The surface this binder covers is a nonpolar patch of strands and a trailing loop, bordered by acidic side chains. It belongs to an NfeD-like C-terminal domain-containing protein from Actinomycetes, and the binder is a nanobody.

Target sequence: MNGDSSVVGRVGELVHATRGPDGPGEVRVRIRGGTEIYLAWSEEPLPPGTAVLVVGSRGARTVDVVPWSDLPGAH

Starting nanobody: QVQLVESGGGMVQPGGSLRLSCAASGFTVSDATMHWVRRAPGKGPEWVSTIQREGYTIYYADSVKGRFTISRDNAKNTLYLQMNSLKPEDTALYYCAKTRSLGDSPPVNSHYWGQGTQVTVSS

This is the structural model for those sequences.
């Protein structure tokens, strides 16, 4: 895998809120060699501290995120 | 009462195909962002694919792009994952998931999960 998609599939934490279609927030993601911050868009507004999954890259350090939670056991 | 029931798993040889189903009740699949996630033995969960509400925005993990297709049938209220060109590394328990909307009961941003369906790819 090359280029911008190295962050896709990683979990991060919002450090600035997203505003849904009204504007991006910022997500902190652990990447090989350190932590990176990306502009993050989501379908609905999400508060800071929300765990999110990076599902796509728009380039220019801008990603699409969805809220993410731990996979439960069998329940 | 949201319920998700996965089915369609099984044993298949490398290069084979399977279609997973996730029958939903308690909500309309077109009103929700839904995901496929897999967990291989001894590993943490790995996101596979997402279809956002309205069905026009679709994302895939790089490891499955070009081989897997997420879709839904609104008349059957069912989410699908068509898996082609299967590899041994696709062996996992596959779950479908629904993101809670802001109008749902707490906790906001948690997912509803099914029980999973096993896919095993081996010779």

Nothing here is measured experimentally: all structures and binding effects are computed predictions. Numbering runs sequentially along each chain.

At the start, the binder's framework residue W47 lies against target V8, G9, L53, V55 and W68, while binder P45, Y95 and W113 gather around target L71. The binder's three variable loops, CDR1 to CDR3, reach target residues including E43, V66 and P67. Each mutant is made from, and compared with, the best design so far, called the incumbent.

Could L102->W boost the binder's affinity for the target? No, predicted binding stays about level. Binder L102, in CDR3, only grazes target E44 and P45, and the tryptophan finds no lasting contact. The larger ring seems to have little to rest on, and the starting design remains the incumbent.

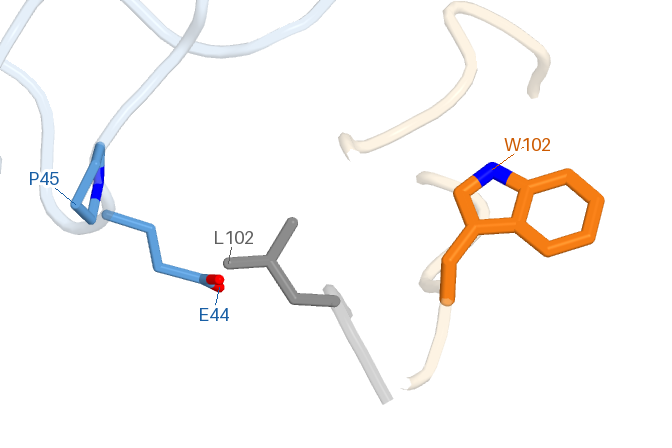
L102->W beside target E44 and P45, with the old side chain gray, the new one orange and target residues blue. Dashes in these pictures mark polar contacts in a single prediction; the text goes by what most predictions agree on, which may be fewer bonds.

What would you expect from T50->W, R53->H and L102->N together? Expect much weaker binding. In the incumbent's CDR2, T50 brushes target V55 and R53 rests against target E43, while binder L102 is peripheral. The mutant cannot be placed reliably on the target. Crowding by tryptophan and loss of arginine's charge are plausible causes, but neither is isolated.

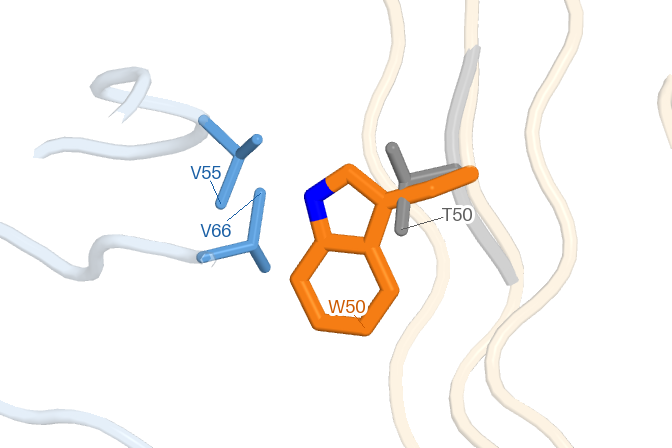
T50->W laid onto the incumbent's pose, near target V55 and V66.

True or false: with T50->Y and Y59->L, the binder no longer binds as well as the incumbent. True, it is predicted to bind less well. Binder Y59, in CDR2, lies across target V55, G56 and D64, and binder T50 just reaches the same valine. The mutant's pose is uncertain, but it may lose a useful flat ring while gaining one where space is short.

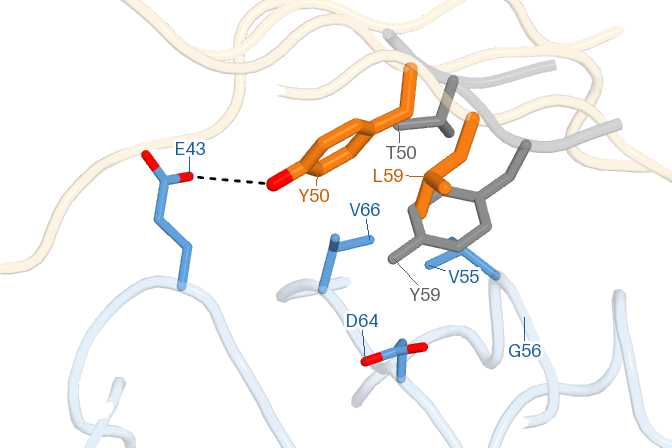
T50->Y and Y59->L, with target E43, V55, G56, D64 and V66.

With T50->K and R53->N, does the binder become less sticky toward the target? Yes, less sticky in the prediction. Lysine would bring a charge close to nonpolar target V55, and asparagine lacks the reach and charge of the arginine beside target E43. Either could hurt, though there is no dependable pose to check.

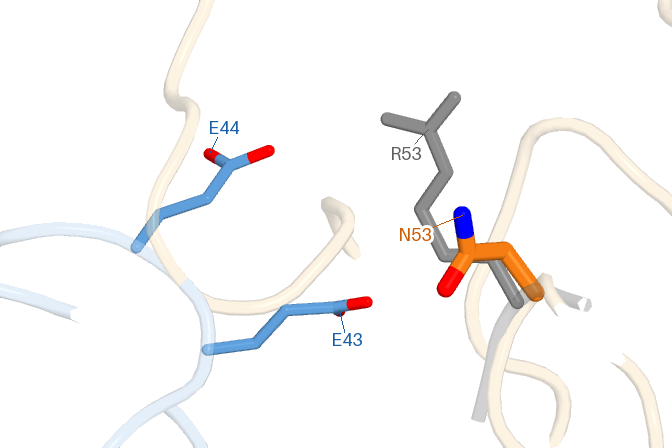
R53->N laid onto the incumbent's pose, near target E43 and E44.

Could Y59->L with N109->G strengthen binding? No, the pair is predicted to reduce it. Binder N109, in CDR3, skims target T50, P67, W68 and S69. Glycine may loosen that loop, while leucine again removes the ring covering target V55 and G56. The new contacts are unresolved, and the blame cannot be divided.

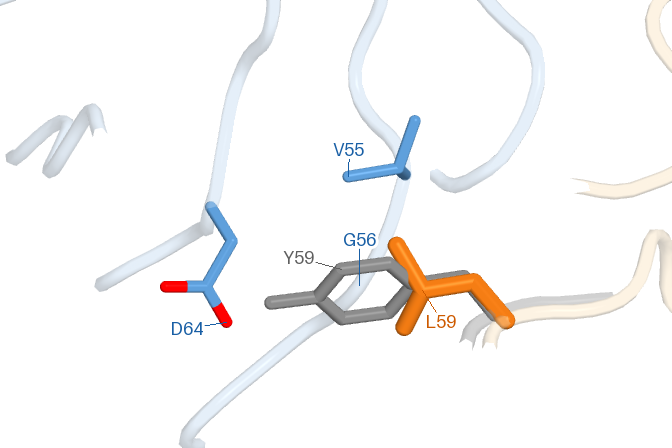
Y59->L laid onto the incumbent's pose, with target V55, G56 and D64.

What would you expect if T50->A, Y59->F and N109->D were applied? Expect weaker binding. The first two mutations remove hydroxyl groups near target V55, and the third adds a negative charge facing an already acidic target. Keeping a ring at binder position 59 is not enough in this combination, and no trustworthy pose shows why.

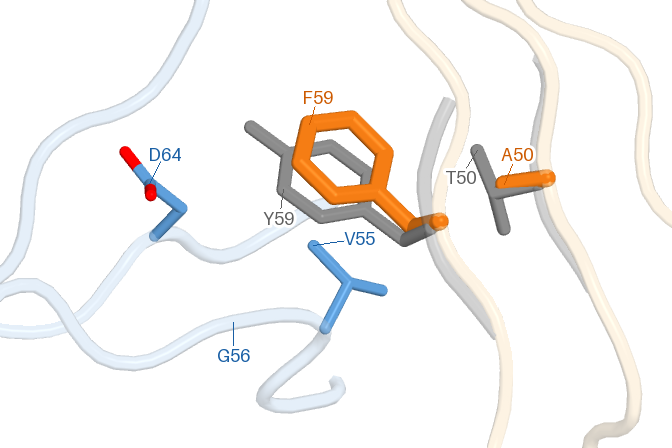
Y59->F and T50->A laid onto the incumbent's pose, with target V55, G56 and D64.

True or false: L102->Y leaves the binder weaker than the incumbent. False; it is predicted to bind about as well. Light contact with target E44 and P45 gives way to a backbone hydrogen bond with E44. Such a bond at the rim may do little more than replace one to water, and the mutation is not kept.

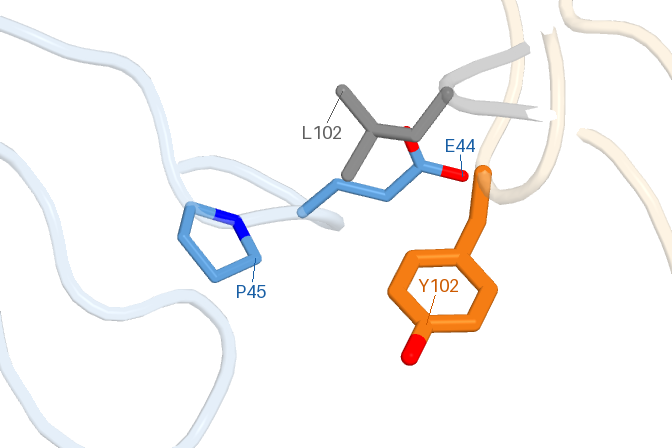
L102->Y beside target E44 and P45.

Do T50->A and R53->H make the binder less sticky? Yes, computed binding weakens. Alanine offers less surface to target V55, and histidine is shorter than arginine and mostly neutral, probably a poorer partner for target E43. These remain inferences, since the mutant has no clear placement.

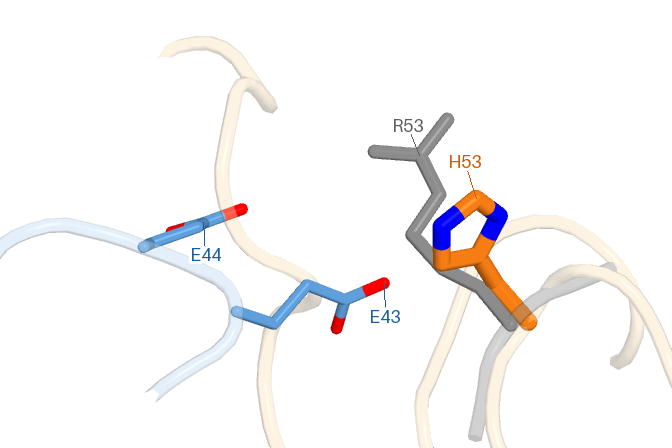
R53->H laid onto the incumbent's pose, near target E43 and E44.

Could E54->L raise affinity for the target? Yes, it is predicted to boost binding. Binder E54, in CDR2, has no lasting target contact, whereas L54 settles against target E43 and makes a backbone hydrogen bond with it. Removing a negative charge near target E43 and E44 probably relieves repulsion. This mutant becomes the incumbent.

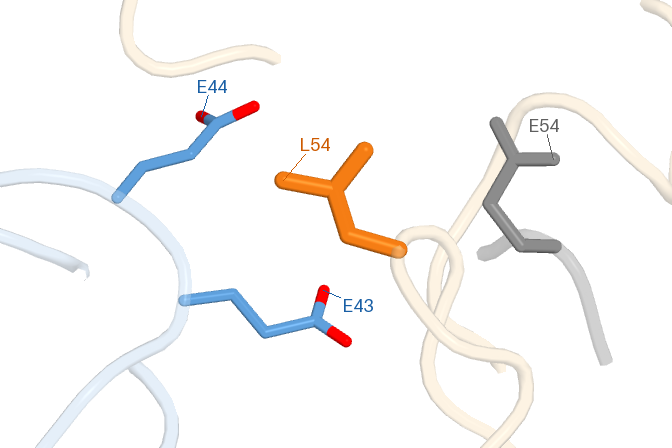
E54->L near target E43 and E44, with the old binder laid onto the new pose.

What should you expect from T33->N with H35->W? Expect far weaker binding. In the incumbent's CDR1, T33 lightly touches target E43 and V66, and H35 sits against target V66 and W68. Tryptophan may be too large for the histidine's place, but the mutant's pose is unreliable and the asparagine could also contribute.

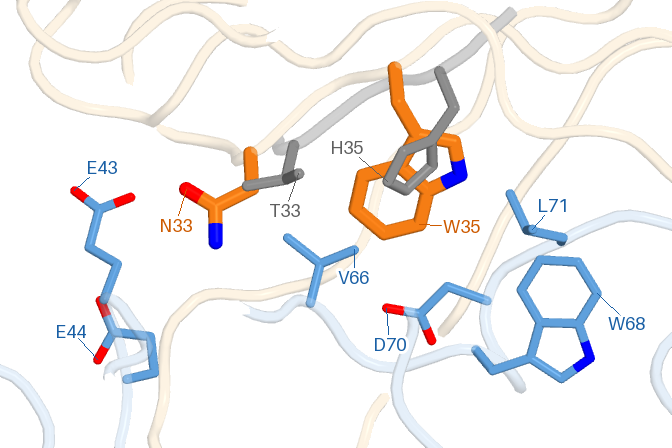
T33->N and H35->W, with target residues including E43, V66 and W68.

True or false: with L54->H and S110->H, binding falls below the incumbent's. False; predicted binding is about the same. Binder H54 loses the leucine's contacts with target E43, while binder position 110, in CDR3, grazes target S69 before and after. This suggests that being rid of glutamate at position 54 matters more than the leucine's own contacts. The incumbent stays.

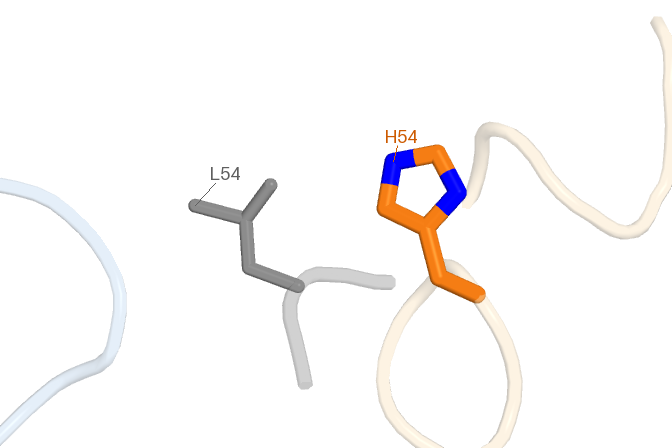
L54->H, with the old binder laid onto the new pose and no target residue near enough to draw.

With R53->Y and Y59->Q, is the binder less sticky? Yes, it is predicted to be much less sticky. In this incumbent, R53 forms a salt bridge with target E44, and Y59 still covers target V55, G56 and D64. Tyrosine cannot supply that charge, nor glutamine that ring. Both losses may matter, although the new arrangement cannot be modelled with confidence.

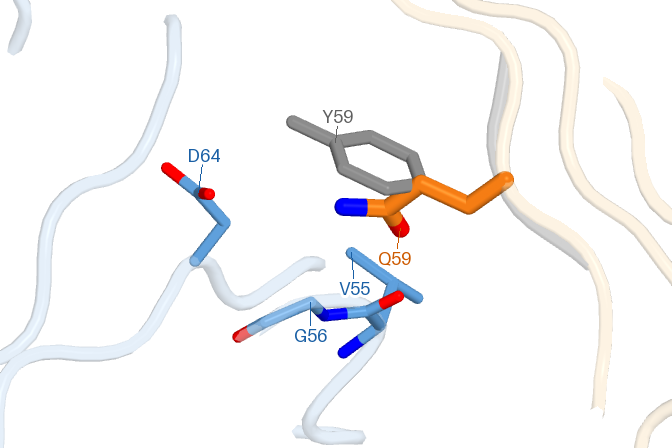
Y59->Q laid onto the incumbent's pose, with target V55, G56 and D64.

Could S30->R and Q52->L tighten the binder's hold? Yes, predicted binding improves. Binder position 30, in CDR1, makes no stable contact with either side chain. In CDR2, Q52 lies against target E43 and V66, and L52 keeps only E43, so the contacts do not explain the gain. Arginine may attract the acidic target from a distance, or leucine may be easier to bury than glutamine. Both mutations carry forward.

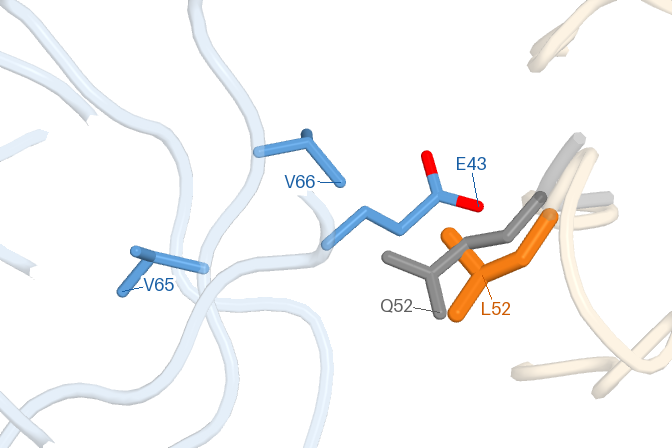
Q52->L with target E43, V65 and V66.

What would you expect of V108->L? Expect roughly unchanged binding. Neither valine nor leucine at this CDR3 position keeps in contact with the target, so exchanging one nonpolar side chain for another probably changes little. The incumbent keeps V108.

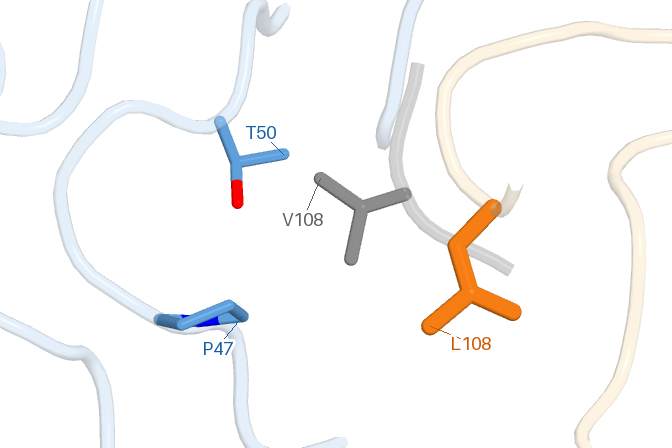
V108->L with target P47 and T50.

True or false: with L52->H, the binder no longer matches the incumbent. True, it is predicted to bind far less well. H52 still rests on target E43 and even adds a hydrogen bond to it. However, binder T33 and R53 lose their hydrogen bonds to that glutamate, and binder H35 comes off target V66. The polar ring appears to win one bond at its neighbors' expense, so L52 stays.

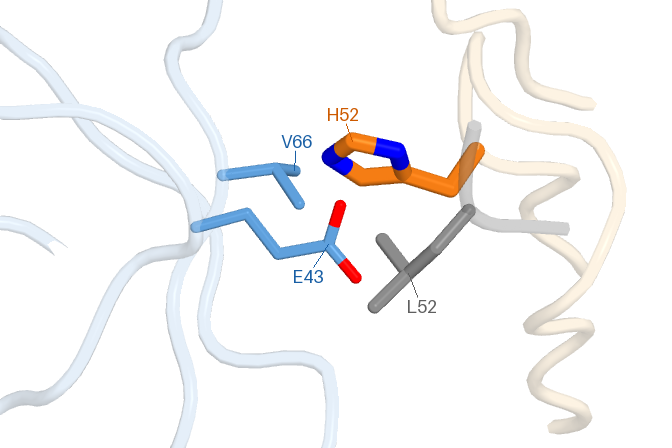
L52->H with target E43 and V66.

Do T99->I, V108->I and S110->R make the binder less sticky? No, it is predicted to become stickier. All three lie in CDR3. Binder T99 rests on target P67, whereas I99 meets target W68, a good partner for a nonpolar side chain. Binder position 108 remains without a stable contact, and R110 gives up serine's light touch on target S69.

Nearby, binder H111 now leans on target S69, having lost its hydrogen bonds to target P67 and S69 and its contact with W68. Better nonpolar packing or the added positive charge may outweigh those losses, but no mutation can take sole credit. All three join the incumbent.

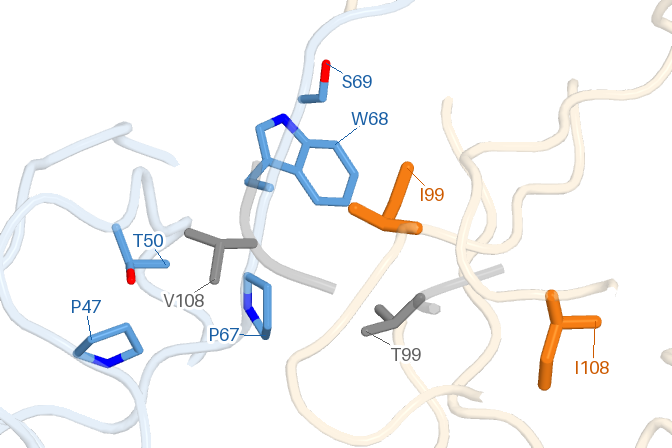
T99->I and V108->I, with target P47, T50, P67, W68 and S69.

Could T50->F, R53->F and I99->T boost affinity? No, they are predicted to reduce it sharply. The mutations put a bulky ring where threonine brushes target V55 and V66, remove the arginine paired with target E44, and withdraw the isoleucine from target W68. Any of these could hurt, and no reliable pose separates them. The incumbent stands.

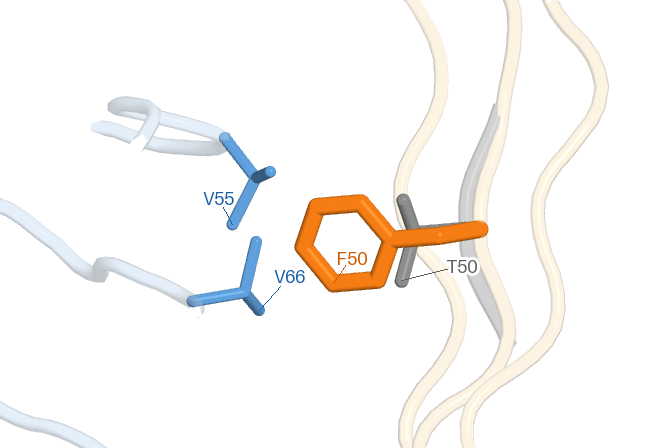
T50->F laid onto the incumbent's pose, near target V55 and V66.

The best design of the series carries S30->R, Q52->L, E54->L, T99->I, V108->I and S110->R. It is predicted to bind far better than the start, with a confidently modelled interface.

Its sequence: QVQLVESGGGMVQPGGSLRLSCAASGFTVRDATMHWVRRAPGKGPEWVSTILRLGYTIYYADSVKGRFTISRDNAKNTLYLQMNSLKPEDTALYYCAKIRSLGDSPPINRHYWGQGTQVTVSS

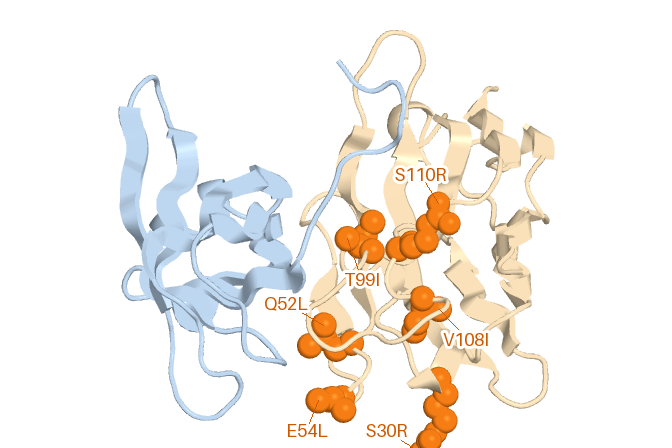
The whole final complex, with the target pale blue, the binder pale orange and side chains that differ from the start as orange spheres.

The predictions favor a binder that covers the target's nonpolar patch with aromatic and aliphatic side chains. Binder W47 lies on target V8, G9, L53 and V55, and binder Y59 on target V55, G56 and D64. Binder H35, V37 and I99 meet target W68, while binder P45, Y95 and W113 surround target L71. At the target's acidic E43 and E44, the favored CDR2 has leucine at 52, arginine at 53 and an uncharged residue such as leucine at 54.

The predictions argue against glutamate at binder position 54 and histidine at 52. They also favor keeping binder H35, T50, R53 and Y59, with the caution that these are only ever changed alongside other residues. The larger side chains tried alone at peripheral binder positions 102 and 108 bring no predicted gain, and a new hydrogen bond is best avoided if it displaces the contacts around it.